# A nanobody interface on glycine cleavage system H protein

A lone lysine stood out among the aspartates and glutamates of the binding site on the target, glycine cleavage system H protein from Xanthomonas campestris pv. campestris. The binder was a 124-residue nanobody. All structures and binding outcomes here were computed, not measured.

Target sequence: MSEIPGDLKFLKSHEWARVEGNGRVTVGISDHAQGLLGDLVYVELPAVGDTVQAGNGAAVVESVKAASDVYSPVTGTVVEVNASLSDKPETINEDAYGEGWIFVVEIDDKEQLNELLAPDDYAELLEDDAH

Starting nanobody: QVQLVETGGGLVQPGGSLRLSCAASGFKFRLIDMGWARQVPGKGLEWVSYITDRGRTEYQSSVKGRFTISRDNAKSTVYLQMNSLKPEDTAVYYCARPNYLDILLRGEEPKYYWGQGTQVTVSS

The two are predicted to dock like this:
């Protein structure tokens, strides 16, 4: 079982959010999610300037086994994308919580962060999967 | 295993009230969003209401103001208080929870776990 970073928040659909403190939220998928997907071969990034809505698809990751939407944990405007993933999608497999970040959203309403799972709650959610 | 058991349905006159209960087991209830859907005779399945693990609620427009969803995490139970019932509310009502683990990998809408349903009939 991989360790769950204590500084992140999570969606139940396995995206993570790192609150940067300047109204920006960095988004990726958890180590659990990349393990389920297997080796990634393609990432469809959002465009800078796109509006995304909490709980809606914002990016797509694709492995040899499957393609999956990456849901945004927050509503806001995309201000940055990890362009290196176009060339090296496997970075997500190698470092899901670090260099495998996918996009950054500038948020309007910080109260939406209260809907996200704390690391301990996310860990409890993963325990249900194990049964 | 996930189990959802609805109770509280029955026959009621227009304008009456019913309270549905859904007892849940087999998962960490406090972390999971819960909802109600209904199967209306001659129509498909439609969402009625949901409540997040944080307690935020949403309602189908036709029931807003008349129905109230709530949850009791200590009892692992979600409720639907149905007031001012109309004949068009006649349906089998199902308690539902999402299956979060299957959703991400398919890019599809969540699969749901459903209960057996409870019949609500609103008739003169």
């Amino acid at each position: 079982m991989s360790e769950i970073p204590g500084d992140l928040k999570f969606l139940k659909s396995h995206e993570w959010a790192r609150v940067e403190g300047n109204g920006r939220v960095t988004v990726g998928i958890s180590d659990h999610a990349q393990g389920l997907l297997g080796d990634l071969v393609y990432v469809e990034l959002p465009a800078v300037g796109d509006t995304v809505q909490a709980g809606n698809g914002a990016a797509v990751v694709e492995s040899v086994k499957a393609a999956s939407d990456v849901y945004s944990p927050v509503t806001g405007t995309v201000v940055e994308v990890n362009a290196s993933l176009s060339d090296k999608p496997e970075t997500i497999n190698e470092d899901a919580y670090g260099e495998g970040w996918i996009f950054v959203v500038e948020i309007d309403d910080k109260e939406q962060l209260n809907e996200l799972l704390a690391p301990d709650d996310y860990a409890e959610l993963l325990e249900d999967d194990a049964h | 295993q996930v189990q959802l058991v609805e109770t509280g349905g029955g026959l009621v006159q227009p304008g009456g009230s019913l309270r549905l209960s859904c007892a849940a087991s087999g998962f960490k209830f406090r972390l999971i969003d819960m909802g109600w859907a209904r199967q209306v005779p001659g129509k498909g399945l439609e969402w009625v209401s949901y409540i997040t693990d944080r307690g935020r609620t949403e309602y189908q427009s036709s029931v807003k103001g008349r129905f109230t969803i709530s949850r009791d995490n200590a009892k692992s139970t979600v409720y639907l208080q149905m007031n001012s019932l109309k004949p068009e509310d006649t349906a089998v009502y199902y308690c539902a929870r999402p299956n979060y683990l299957d959703i991400l990998l398919r890019g599809e809408e969540p699969k749901y776990y459903w209960g057996q349903g409870t019949q609500v009939t609103v008739s003169s």

Numbering is sequential along each chain, not by an antibody scheme, and residues are the binder's unless marked as the target's.

Initially that lysine, target K12, formed salt bridges with D33 in CDR1 and D53 in CDR2, and lay against Y100 in CDR3. K28 and R30 paired with target carboxylates.

## Around target K12 and E115

Y100->S with L101->T left the predicted hold on the target about as it was in the starting design, which was retained. The pose shifted, but serine still touched target K12. Threonine replaced leucine's packing on target H14 with a backbone hydrogen bond and also reached target L125 and D129. The new polar contacts may simply have offset the lost bulk.

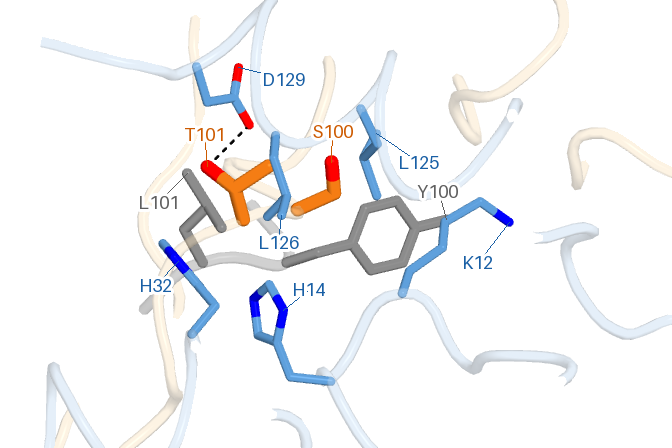
L101->T and Y100->S near target K12, H14 and D129, with old side chains gray, new ones orange and target residues blue. Each close-up shows one of several predicted models, with close polar atoms joined by dashes; the description keeps to bonds found in a majority of the models.

The R54->L, R106->M mutant was expected to bind about as well as the starting design and was set aside. In a shifted pose, leucine stayed against target E115 but could not make arginine's hydrogen bonds to the target backbone at N114 and L116. Methionine settled onto target A66, which R106 had only grazed, perhaps compensating.

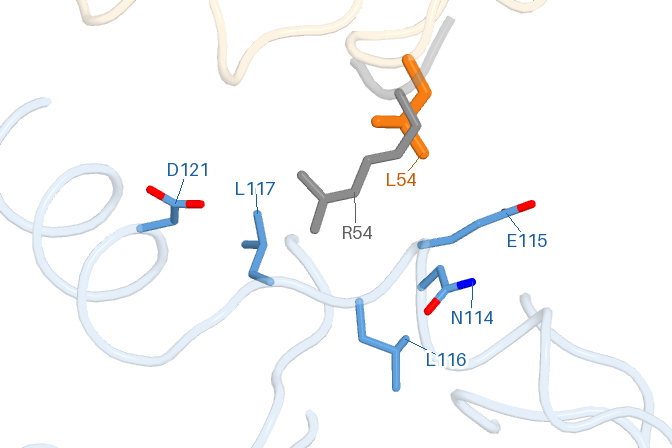
R54->L beside target N114, E115 and L116.

The predicted affinity conferred by T52->N, Y100->Q and G107->Y trailed that of the starting design. No reliable pose emerged to explain why. Only Y100 had made a steady contact, with target K12, but serine had been tolerated there, so the missing ring could not simply be blamed.

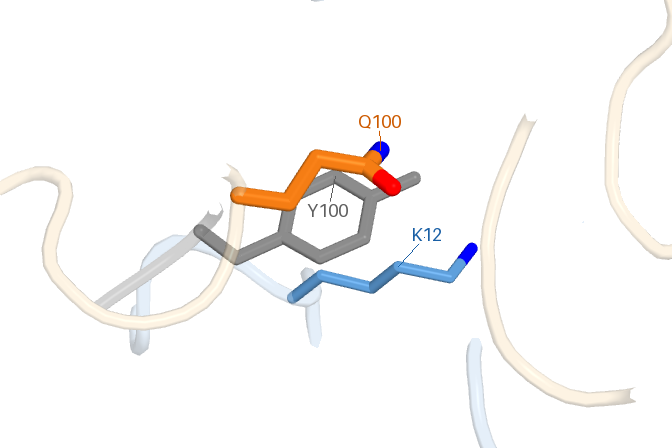
Y100->Q beside target K12.

## CDR3 along target H32, S68 and D129

Incorporating R56->N, L101->G and L104->P boosted predicted affinity greatly, and this became the best design so far. The pose shifted. Position 101 exchanged packing on target H14 for a backbone hydrogen bond to target H32, and the previously unengaged position 104 made one to target S68. N56 lacked arginine's faint contact with target E115. Glycine's flexibility and proline's constraint may have reshaped the loop favorably, though no mutation was isolated.

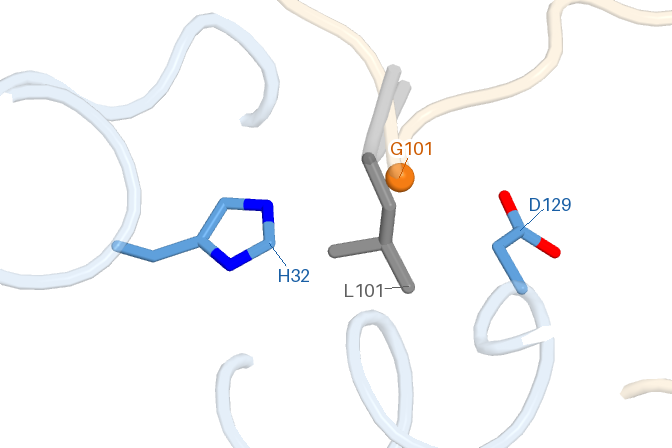
L101->G near target H32 and D129, with the old binder laid onto the new pose.

Y113->R left the modelled hold looser than in the best design so far. Tyrosine had only brushed target D129, whereas arginine hydrogen-bonded to its backbone, without forming a salt bridge. Other CDR3 contacts appeared, but K28 lost its salt bridge to target D121, so the cost may have fallen elsewhere in the interface.

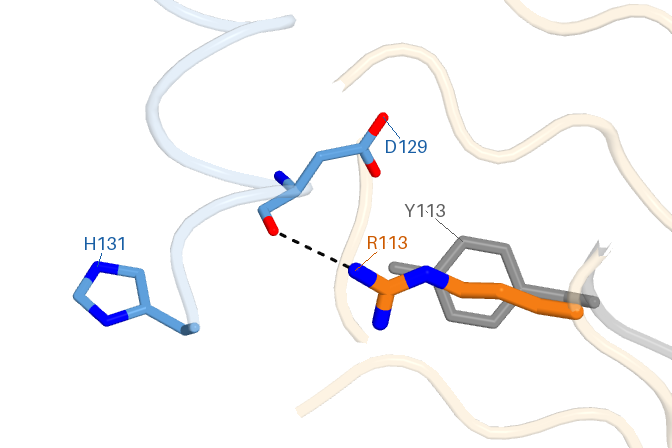
Y113->R beside target D129 and H131.

The G101->Y, P104->F mutant was predicted to bind much like the best design so far and was not kept. Tyrosine preserved the backbone bond to target H32, added one to target H14, and lay against target H32, L126, D129 and A130. Possibly cancelling these gains, position 104 lost its backbone bond to target S68, and D102 its bond to target H14.

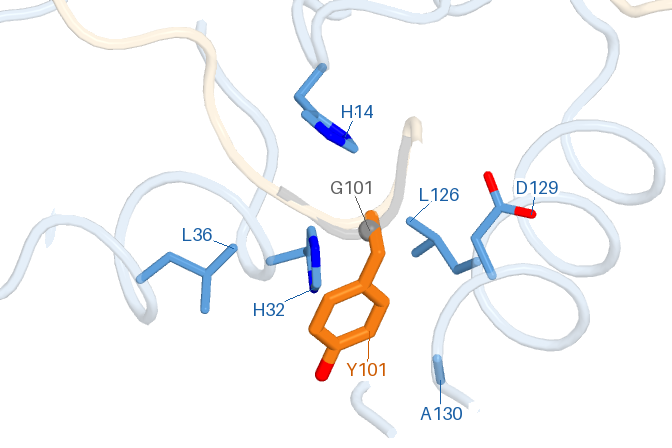
G101->Y among target H14, H32, L126, D129 and A130.

## CDR1, CDR3 and the acidic C-terminal stretch

The computed affinity conferred by F27->K and P104->F exceeded that of the best design so far, and both were carried forward. This time F104 kept the backbone bond to target S68 and also touched target S13. K27 gave up phenylalanine's contact with target D128 and scarcely reached target E124. Its neighbor K28 let go of target D121 and D128 and bonded to the target backbone at L125 and E127, so part of the benefit may have been indirect.

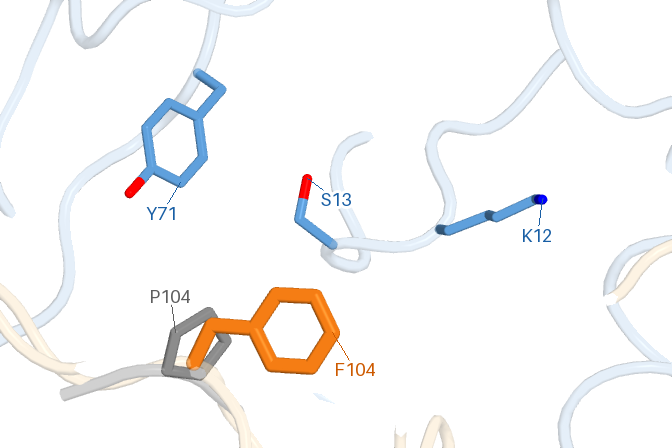
P104->F near target K12, S13 and Y71.

Incorporating K27->R, N99->H and D102->L reduced predicted affinity relative to the new best design. R27 found no steady partner, and K28 lost its recently gained backbone bonds. Histidine rested on target D129 in place of asparagine's hydrogen bond to the target A130 backbone. Leucine kept the backbone bond to target H14 and touched target H131. The added packing apparently did not repay the lost hydrogen bonds.

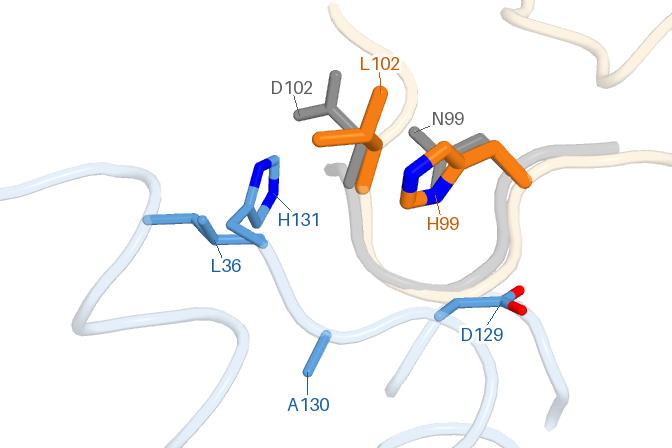
D102->L and N99->H near target D129, A130 and H131.

R97->H alone loosened the predicted hold compared with the best design so far. Arginine had formed a salt bridge with target D129, while histidine, shorter and mostly neutral, made no lasting contact. K28 also lost its bridge to that aspartate. New backbone bonds from Q1 did not make up the difference, suggesting that positive charge near target D129 mattered.

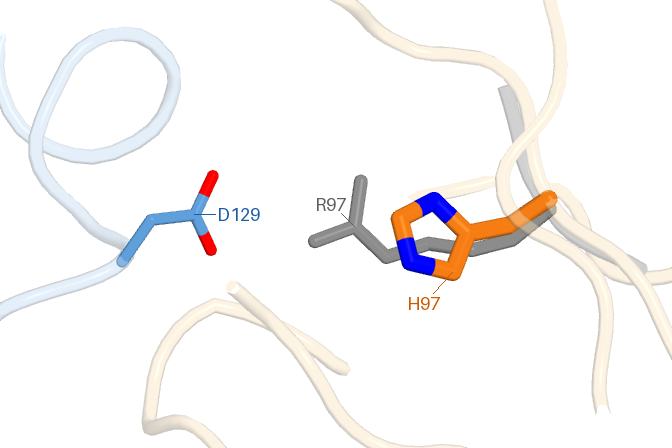
R97->H beside target D129.

The K28->R, R30->H mutant was expected to bind less avidly than the best design so far. H30 dropped the salt bridges to target D121 and E124. R28 took them over but abandoned lysine's contacts with target L125, E127 and D129. One basic side chain seemingly could not cover the acidic stretch that K28 and R30 had shared.

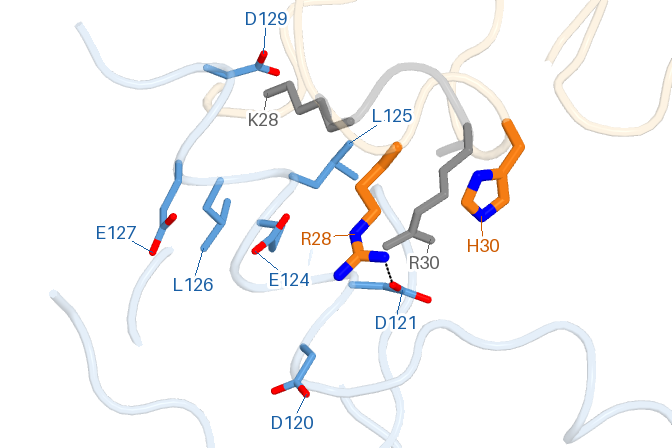
K28->R and R30->H along target D121, E124, L125, E127 and D129.

## The loops facing target K12, H14 and L36

The modelled affinity conferred by D53->Y and D102->I fell below that of the best design so far. Tyrosine leaned on target K12 and L117 but had no charge to sustain aspartate's salt bridge with the lysine. Isoleucine retained the backbone bond to target H14 and reached target H131, while F104 lost its contacts with target S13 and S68. Either mutation could have been responsible.

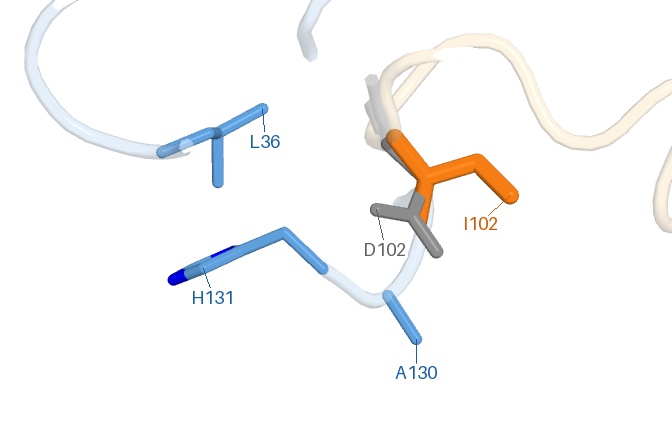
D102->I near target L36, A130 and H131.

Incorporating K27->F, G101->L and D102->P cut predicted affinity far below that of the best design so far. The pose shifted, and the backbone bonds from position 101 to target H32 and from 102 to target H14 disappeared. Proline rested on target L36, while F27 and L101 made only glancing contacts. Those two reversions undid parts of earlier gains, a plausible source of the loss.

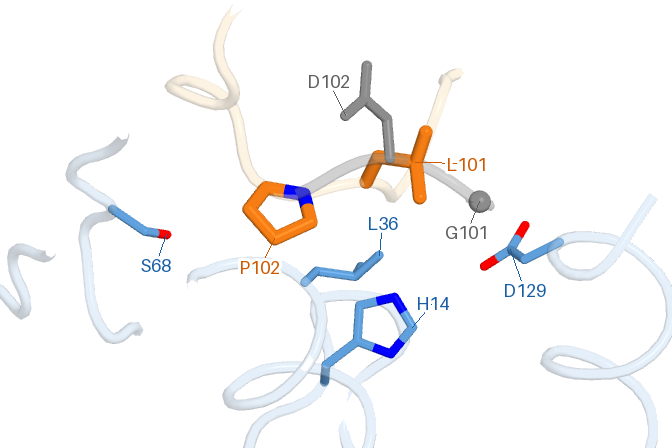
D102->P and G101->L near target H14, L36 and D129, with the old binder laid onto the new pose.

R30->K, R97->N and I103->S left the computed hold far looser than in the best design so far, with no dependable pose to inspect. Previously R30 had paired with target D121 and E124, R97 had paired with target D129, and I103 had covered the hydrophobic patch of target A33, L36 and L37. Losing reach, charge and nonpolar surface together was probably too much.

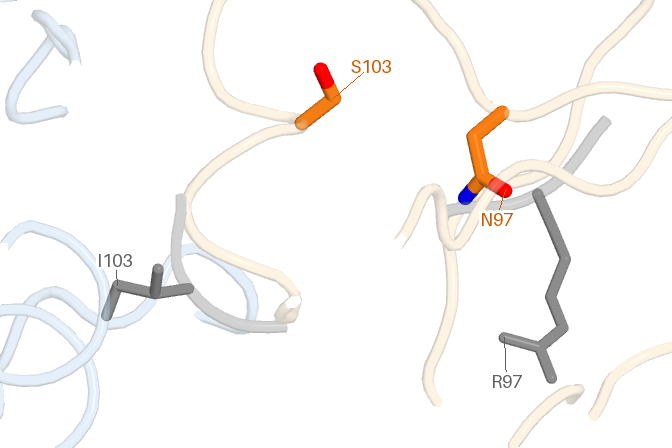
I103->S and R97->N, with the old binder laid onto the new pose and no target residue close enough to draw.

## CDR3 beside target D129 and A130

The N99->L, G101->Y mutant was predicted to bind far less avidly than the best design so far. Leucine could not reproduce asparagine's hydrogen bond to the target A130 backbone, and K28 swung from the target backbone to target D121 and E124. Tyrosine kept the bond to target H32 and added packing. Since Y101 had been tolerated earlier, suspicion fell on N99->L, although the backgrounds differed.

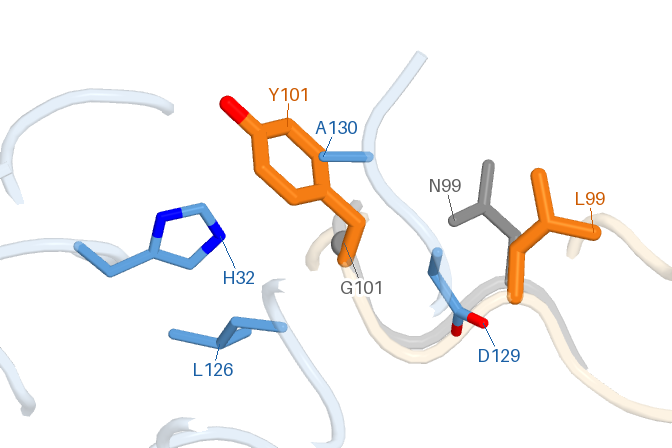
G101->Y and N99->L near target H32, D129 and A130.

The predicted affinity conferred by D102->P and F104->P roughly equalled that of the best design so far, which stayed in place. P102, lacking an amide hydrogen, lost the backbone bond to target H14. P104 preserved the contacts with target S13 and S68 and added target Y71. Proline at 102 was therefore tolerable, at least in this combination.

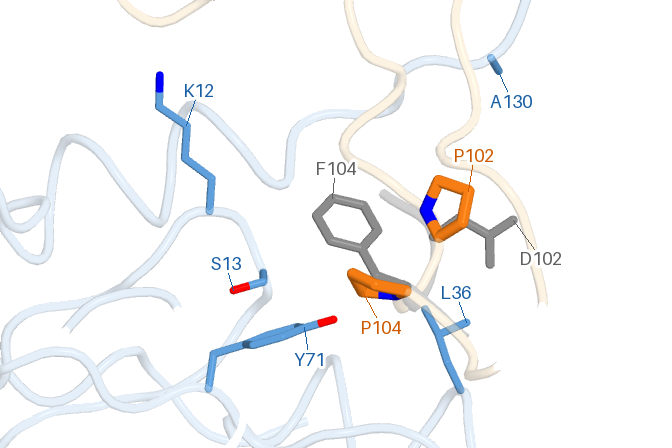
F104->P and D102->P near target S13, L36 and Y71.

Incorporating D102->S raised predicted affinity slightly over the best design so far, and the mutation was kept. The backbone bond to target H14 persisted, while F104 lost its packing on target S13 and R106 its packing on target S68. The contacts did not explain the gain. Removing a negative charge near an acidic surface may have helped, though other neutral replacements, always accompanied by further mutations, had brought no improvement.

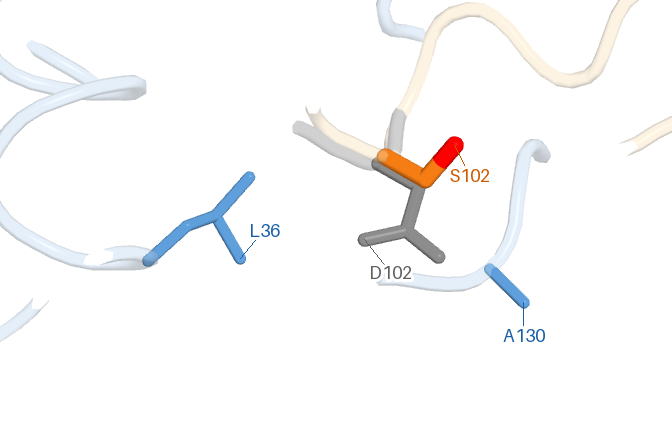
D102->S near target L36 and A130.

E58->Y with N99->I left the modelled hold far looser than in the best design so far, which now carried S102. Position 58 had no stable target contact before or after. Isoleucine lay against target D129 but lost the hydrogen bond to target A130, and K28 again released the target backbone. This echoed the other N99 replacements and suggested that the amide mattered.

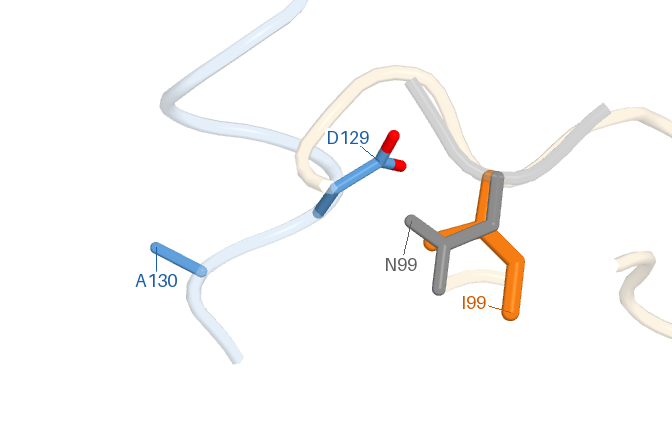
N99->I beside target D129 and A130.

The P98->N mutant was expected to bind far less avidly than the best design so far, and it could not be placed on the target with confidence. Proline had hardly touched target D129, so direct contact did not account for the loss. Its rigid ring may have positioned the neighboring R97 and N99.

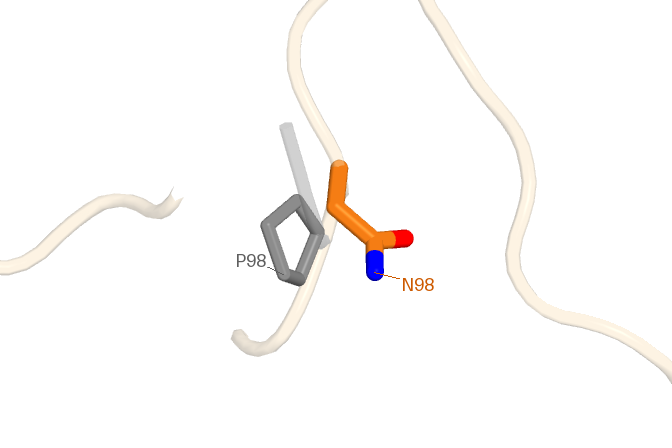
P98->N, with no target residue close enough to draw.

## The whole interface

The best design overall carried F27->K, R56->N, L101->G, D102->S and L104->F. It was predicted to bind far better than the starting nanobody, with a confidently modelled interface.

Final nanobody: QVQLVETGGGLVQPGGSLRLSCAASGKKFRLIDMGWARQVPGKGLEWVSYITDRGNTEYQSSVKGRFTISRDNAKSTVYLQMNSLKPEDTAVYYCARPNYGSIFLRGEEPKYYWGQGTQVTVSS

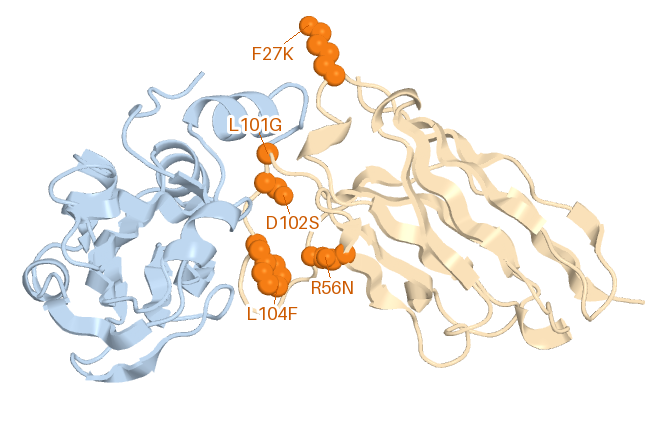
The final complex, with the target pale blue, the binder pale orange and side chains that differ from the start as orange spheres.

The predictions favored basic side chains along the target's acidic end: R30 for target D121 and E124, and K28 and R97 for target D129, with K28 also bonding to the nearby backbone. Target K12 was met by the acidic D33 and D53, with L31 and Y100 alongside. Nonpolar I103 covered target A33, L36 and L37, and R106 paired with target D69, though these roles were never tested singly.

Within CDR3, the predictions favored proline at 98, asparagine at 99, and a backbone able to reach target H32, H14 and S68. Glycine at 101 and serine at 102 served in the best design, while 104 accepted proline or phenylalanine. They disfavored replacing P98 or R97, putting arginine at 113, and combinations that removed N99 or the charges at 30 or 53, even when new packing appeared.